Biochemist: The target is a bacterial pyridoxamine 5'-phosphate oxidase N-terminal domain-containing protein: MELVNKSKKGKLSSKEIDEFLALPIIARIATVKPDGAPHVAPVWQQWDGEAMWVIPRSQSSWYANLSREPRVCISCADDINPEHARVTIEGIAEVVSGPVPLIGQVKQIADEMAIRYMGPEGPSYGAKTAGRLRYLVKITPTKITSWRGEWHKRYIVTE

The starting design is an 86-residue minibinder: SKEAEELIKEIRRIANLVKNGEISDKELEKQAKELAKKLAKYRKKIKNKSAKRRLRILIRRIAEKPAENKEYVLRWLAMIIVILAN

This is the structural model for those sequences.
């Protein structure tokens, strides 16, 4: 079972990217501040195979940044497993909906994220803030980079 | 829809069996694959493109070695219910 597949390394296929992003790995979204400096925030994400969705609150600084400069970059990396699988998405942010409370499509995607990151009871934790205004943001990739793999051969003793 | 409601009932039944430890690994593999086939057929009726694609990803995840991924399978089953309920 495990021996044949343990040494896979390299770029992830589109199927493998979909599978990786279905895991509860926190995304880091890079945005541009008004003075041009970088900003990074941890966020929940929902990947649909073609776009990544995020749901900022109206007062978040990274929302303000992406509403002004829509070029963003998202990093998802597995810190636990030794392959250190990772996906980086350079993309363009588009505000699709909002500001609205958690209703309709925004609620559907928020509930999916809450379940993935918090478990099947995740949406019950969000019910307390369901009235707070959120934006639904679609991030369309312009470039996807990915990798999984063990150490570079230079550092591995092979005999 | 009524078809979606019947699928949701089946998903909850499987999820409860997994949660309670009342299903063997072999039987979970069998029932997850049968459920995935029903969901793939229902998916053809979904109009919202993003929801349709999200469901495809979840169907693949629950069908692939579900006995080795039980905690995540419970999450993926619950996410499917969210999609079917809307």
């Amino acid at each position: 079972m495990e021996l044949v597949n343990k040494s896979k390394k390299g770029k992830l296929s589109s199927k493998e990217i979909d599978e990786f992003l279905a895991l509860p790995i926190i995304a880091r979204i890079a945005t541009v501040k008004p003075d041009g400096a970088p900003h990074v925030a941890p966020v929940w994400q929902q990947w649909d195979g073609e776009a990544m969705w995020v749901i900022p609150r109206s007062q978040s600084s990274w929302y303000a940044n992406l509403s002004r400069e829509p070029r963003v970059c998202i990093s998802c990396a597995d810190d636990i497993n030794p392959e250190h699988a990772r996906v980086t998405i350079e993309g363009i942010a588009e505000v699709v909906s909002g500001p609205v409370p958690l209703i309709g499509q925004v609620k559907q995607i928020a509930d999916e994220m809450a379940i993935r990151y918090m478990g099947p009871e995740g949406p019950s934790y969000g019910a307390k803030t369901a009235g707070r205004l959120r934006y639904l943001v679609k991030i369309t990739p312009t470039k996807i980079t990915s990798w999984r793999g063990e150490w570079h051969k230079r550092y591995i003793v092979t005999e | 829809s009524k078809e979606a409601e019947e699928l949701i009932k089946e998903i909850r039944r499987i999820a409860n069996l997994v949660k309670n430890g009342e299903i063997s690994d072999k039987e979970l593999e069998k029932q997850a694959k049968e459920l995935a086939k029903k969901l793939a057929k229902y998916r053809k009726k979904i109009k919202n493109k993003s929801a349709k694609r999200r469901l495809r990803i979840l169907i693949r995840r629950i069908a692939e070695k579900p006995a080795e991924n039980k905690e995540y399978v419970l999450r993926w089953l619950a996410m499917i219910i969210v999609i079917l309920a809307n």

How does it sit?

Structural biologist: Every structure and binding effect here is computed, not measured. The binder's third helix presents Arg53, Arg54, Arg56 and Ile57 to an acidic target surface that includes Asp18, Asp48, Glu50 and Glu112. Its fourth helix lies along the target's stretch from Gln108 to Pro120.

Biochemist: The first step is A78L, where the fourth helix touches the target's Ile115 and Pro120. Does the variant show enhanced affinity?

Structural biologist: No, predicted affinity is comparable, so alanine stays. Leucine meets the same two residues, and its bulk apparently adds little.

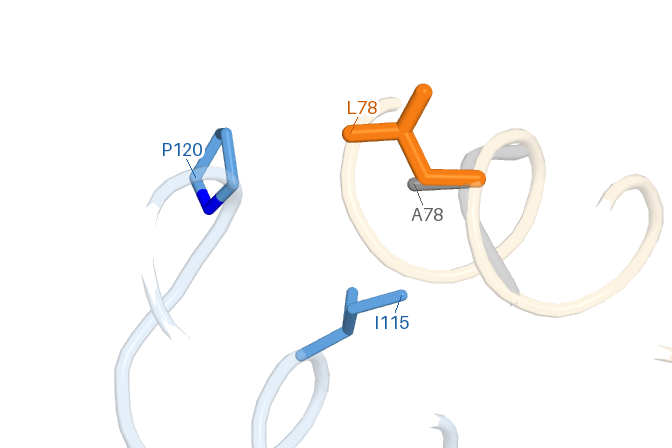
A78L beside the target's Ile115 and Pro120, with the old side chain gray, the new one orange and target residues blue. Only one of the repeated predictions is pictured each time, with dashes for its possible hydrogen bonds; the text follows the consensus of the predictions, so the two can differ.

Biochemist: Next door, Met79 rests against the target's Glu112, Ile115 and Arg116. Is M79E likely to strengthen binding?

Structural biologist: No, it is predicted to weaken it greatly. Glutamate forms a salt bridge with Arg116 but sits near Glu112, and that repulsion, with the loss of a greasy side chain, probably outweighs the bridge.

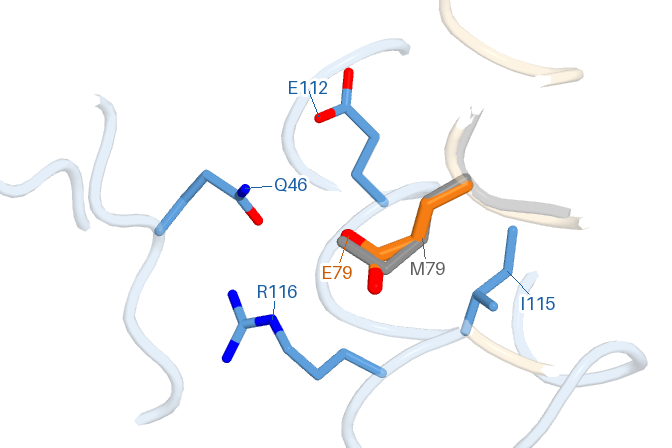
M79E among the target's Glu112, Ile115 and Arg116.

Biochemist: On the third helix, Arg60 grazes the target's Lys15 and Asp18, while Arg61 lies against Glu19 and Ala22. Is R60Q with R61Q worth pursuing?

Structural biologist: Not for binding, which is modelled as about unchanged. Gln61 keeps the same partners and Gln60 remains peripheral, suggesting neither charge is essential. The pair is dropped.

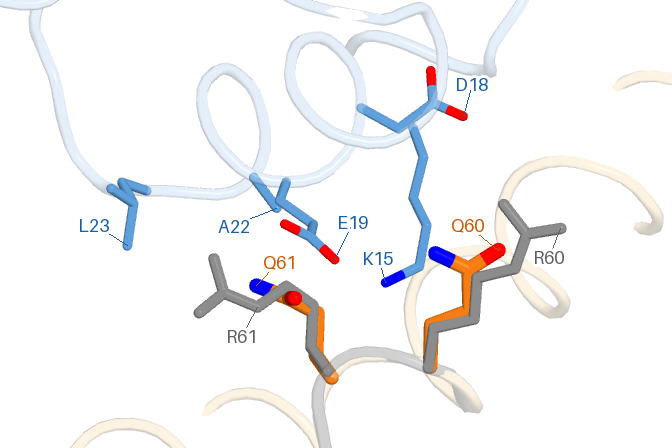
R60Q and R61Q near the target's Lys15, Asp18, Glu19 and Ala22.

Biochemist: The binder's Ile57 sits against the target's Asp18 and Asp48. Does I57N leave affinity intact?

Structural biologist: No, predicted affinity drops sharply. Asparagine only brushes those residues. Even between acids, this position seems to need nonpolar bulk.

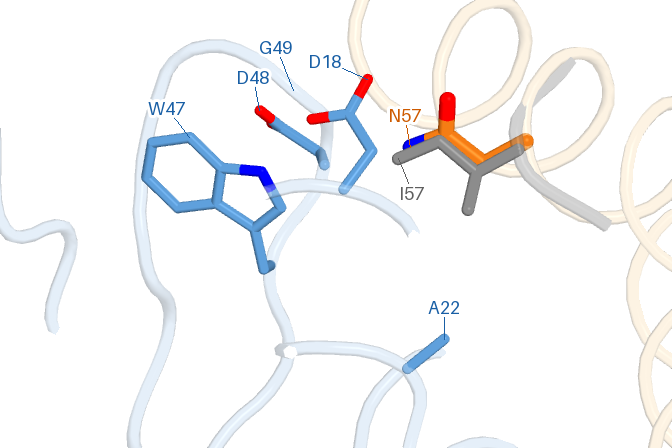
I57N near the target's Asp18, Trp47 and Asp48.

Biochemist: Next come R60E, at that peripheral position, and R75H. The binder's Arg75 hydrogen-bonds to the backbone of the target's Arg116 and touches Gly119. Is affinity enhanced?

Structural biologist: No, it is much diminished in the prediction. His75 touches the target's Gly119 and Pro120 but loses the hydrogen bond, and Glu60 has no lasting partner. Either swap could contribute.

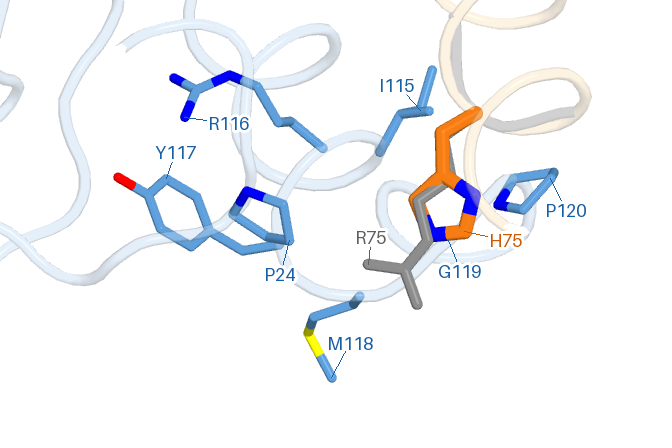
R75H near the target's Arg116, Gly119 and Pro120.

Biochemist: R75Q changes that arginine again, alongside N86D at the binder's last residue, which rests on the target's Gln108. Is stronger binding likely?

Structural biologist: No, far weaker binding is expected. Gln75 contacts the target's Ile115, Gly119 and Pro120 without the backbone bond, and Asp86 hardly reaches Gln108. Again the effects can't be separated.

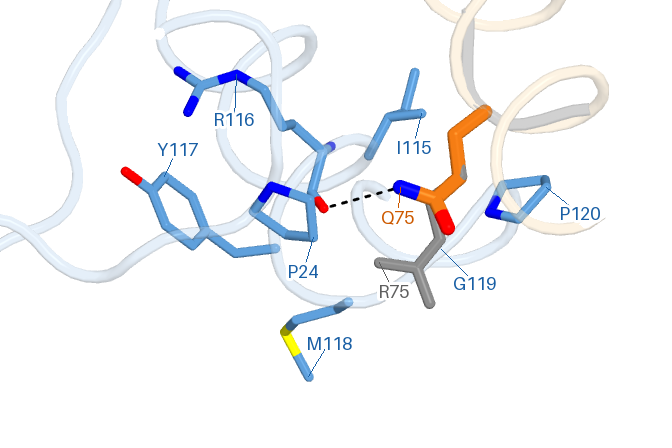
R75Q beside the target's Ile115, Arg116, Gly119 and Pro120.

Biochemist: Is R75S alone, at that same backbone contact, worth pursuing?

Structural biologist: No, it is predicted to bind far worse. Serine only skims the target, and this step isolates Arg75. Arginine's length probably lets it reach an exposed backbone carbonyl near the end of the target's helix.

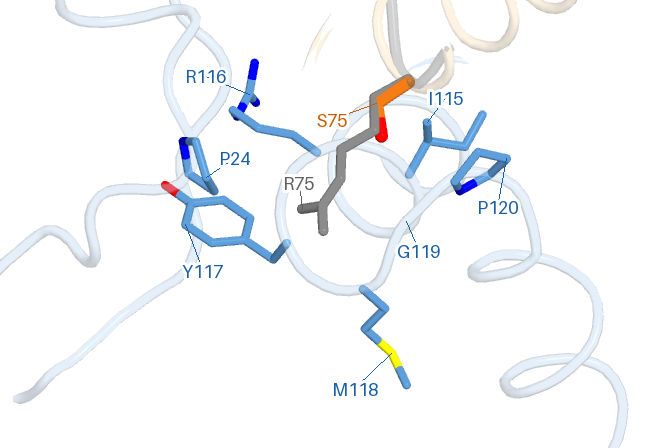
R75S near the target's Ile115, Arg116 and Gly119.

Biochemist: A78G removes the methyl group touching the target's Ile115 and Pro120. Is affinity left intact?

Structural biologist: Predicted affinity actually increases, and this becomes the working design. Glycine scarcely touches Ile115. The helix might settle closer, but leucine was tolerated too, so the contacts don't explain the gain.

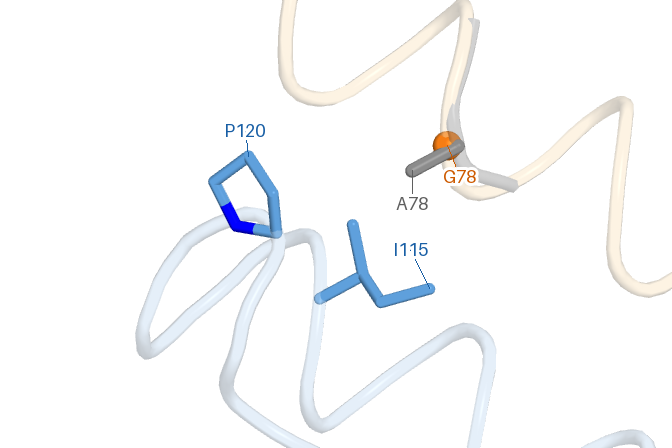
A78G beside the target's Ile115 and Pro120.

Biochemist: Now R54D with E64D. The binder's Arg54 contacts the target's Gln46, Asp48 and Ile109, hydrogen-bonds to Gln108 and pairs with Glu112. Glu64, in a binder loop, sits near the target's Glu19. Is affinity enhanced over the working design?

Structural biologist: No, computed affinity is greatly diminished, and the binder can't be placed reliably. Putting aspartate among acids is the likely cause, though both swaps came together.

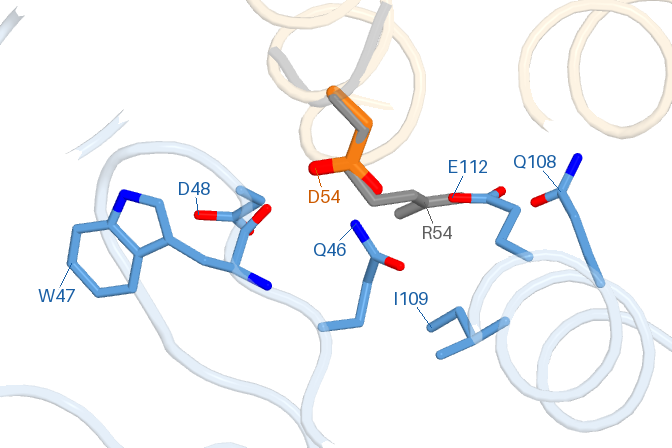
R54D, laid onto the earlier design's pose, near the target's Asp48, Gln108 and Glu112.

Biochemist: Take R60Y with W76Y. The binder's Arg60 still grazes the target's Lys15 and Asp18, and Trp76 hydrogen-bonds to the target's Ala22 backbone. Are they likely to strengthen binding?

Structural biologist: No, they are predicted to be about neutral and aren't kept. Tyr76 preserves that bond and rests on Ala22, so it plausibly substitutes for tryptophan. Tyr60 finds no consistent contact.

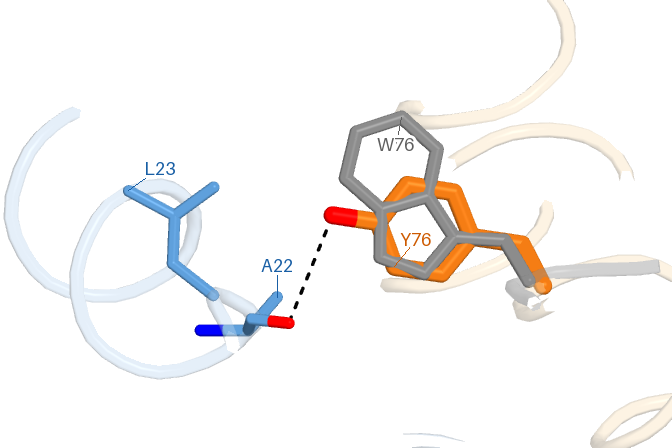
W76Y beside the target's Ala22 and Leu23.

Biochemist: What about R60Y with K70R, whose fourth-helix lysine has no regular target partner? Is that worth pursuing?

Structural biologist: Yes, it is modelled to bind better, and both swaps join the working design. Neither new residue holds a target contact, though the binder's Arg61 regains its touch on the target's Ala22. The cause remains unclear.

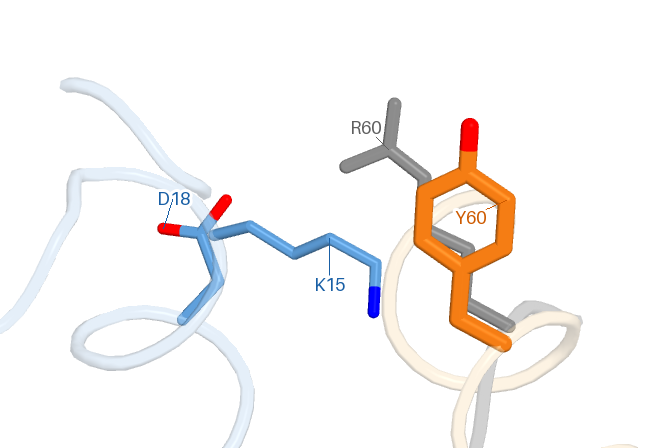
R60Y near the target's Lys15 and Asp18.

Biochemist: Does R70Y, at that position outside the interface, leave affinity intact?

Structural biologist: No, predicted affinity drops, so Arg70 stays. Tyrosine doesn't engage the target either. Positive charge may help at a distance from this acidic surface, but contacts don't show that.

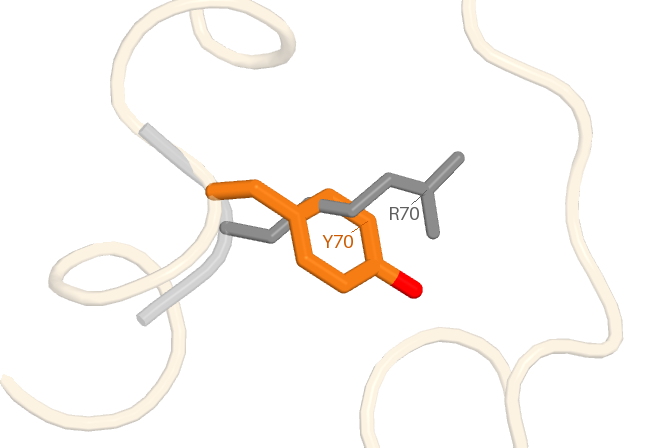
R70Y, with no target residue close enough to draw.

Biochemist: Next are R53Q and Y72F. The binder's Arg53 forms salt bridges with the target's Asp48 and Glu50 and bonds to Asp48's backbone. Its Tyr72 touches the target's Met1, Leu23 and Pro24. Is affinity enhanced?

Structural biologist: No, it is predicted to be diminished. Gln53 still touches Asp48 but loses both bridges and the backbone bond, while Phe72 loses Met1. The missing charge is a plausible reason, although it isn't isolated.

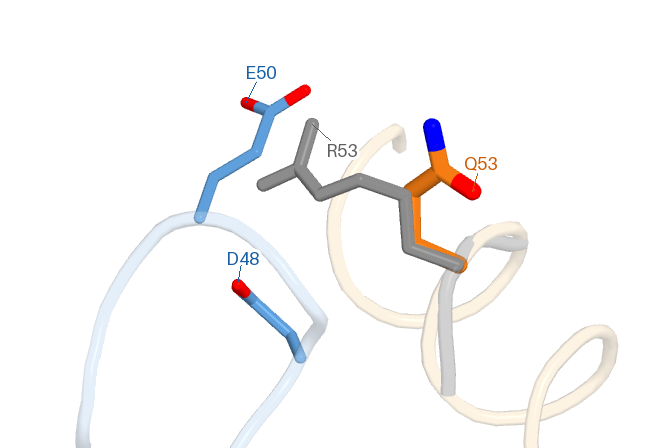
R53Q beside the target's Asp48 and Glu50.

Biochemist: The binder's Arg61 lies on the target's Glu19 and Ala22, and its Leu74 just reaches the target's Pro120. Are R61M and L74R likely to strengthen binding?

Structural biologist: Yes, that is the prediction, and both are carried forward. Met61 keeps the same partners, Arg74 settles against Pro120, and the binder's Glu64 no longer lies close to Glu19. Better packing or less repulsion could explain it, with neither swap singled out.

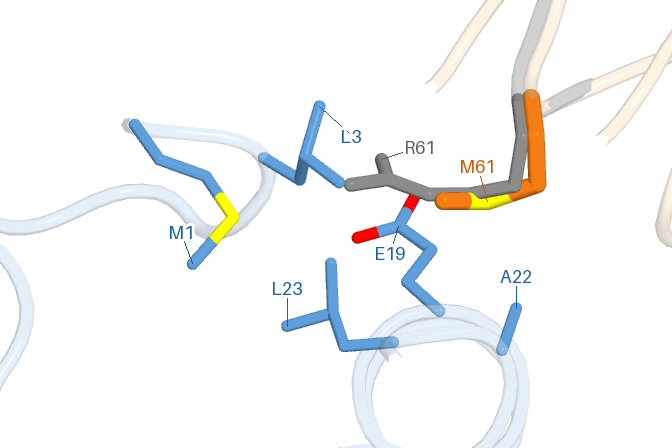
R61M near the target's Glu19, Ala22 and Leu23.

Biochemist: Consider R54S with Y60L. The binder's Arg54 bridges to the target's Glu112, and in the working design Tyr60 now hydrogen-bonds to the target's Lys15 and Glu19. Is this worth pursuing?

Structural biologist: No, it is expected to bind far worse. Ser54 loses the bridge and most of its packing, and Leu60 touches its partners without hydrogen bonds. Both losses may matter.

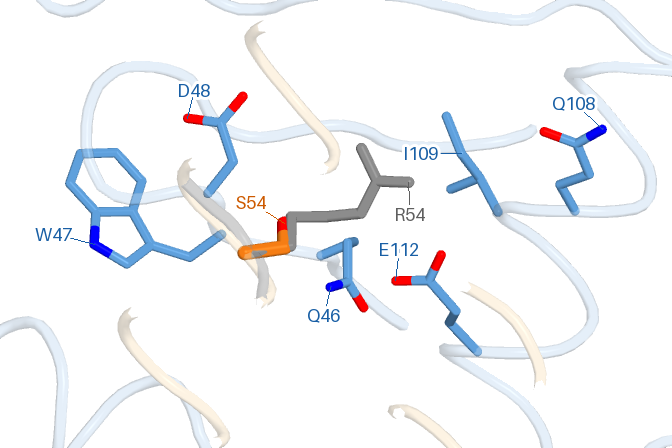
R54S near the target's Gln46, Asp48 and Glu112.

Biochemist: Which design comes out best overall?

Structural biologist: The one carrying R60Y, R61M, K70R, L74R and A78G, which has a confidently modelled interface and is predicted to bind far better than the start: SKEAEELIKEIRRIANLVKNGEISDKELEKQAKELAKKLAKYRKKIKNKSAKRRLRILIYMIAEKPAENREYVRRWLGMIIVILAN

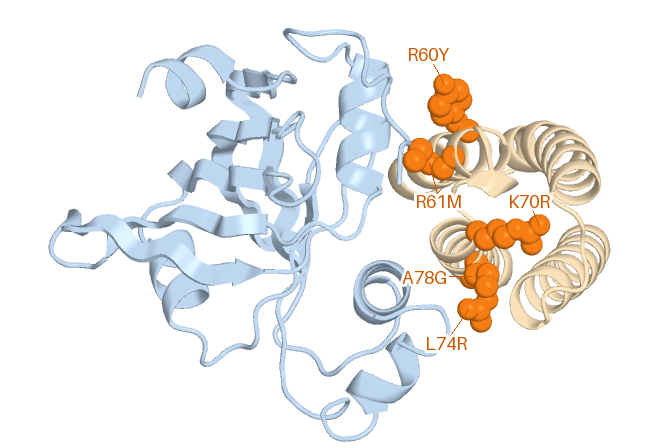
The final complex, with the target pale blue, the binder pale orange and side chains that differ from the start as orange spheres.

Biochemist: So what does this target want from a binder?

Structural biologist: The predictions favor arginine at binder position 75 to reach the target's backbone, and nonpolar side chains at 57 and 79. They also favor arginines at 53 and 54 facing the acids, though that evidence comes from paired swaps. Position 76 appears to accept either tryptophan or tyrosine as an aromatic hydrogen-bond donor, and glycine is preferred at 78. Tyr60 with Arg70, and Met61 with Arg74, are favored as pairs. The predictions argue against putting acids near the target's Glu112, shortening the anchoring arginines, or making position 57 small and polar.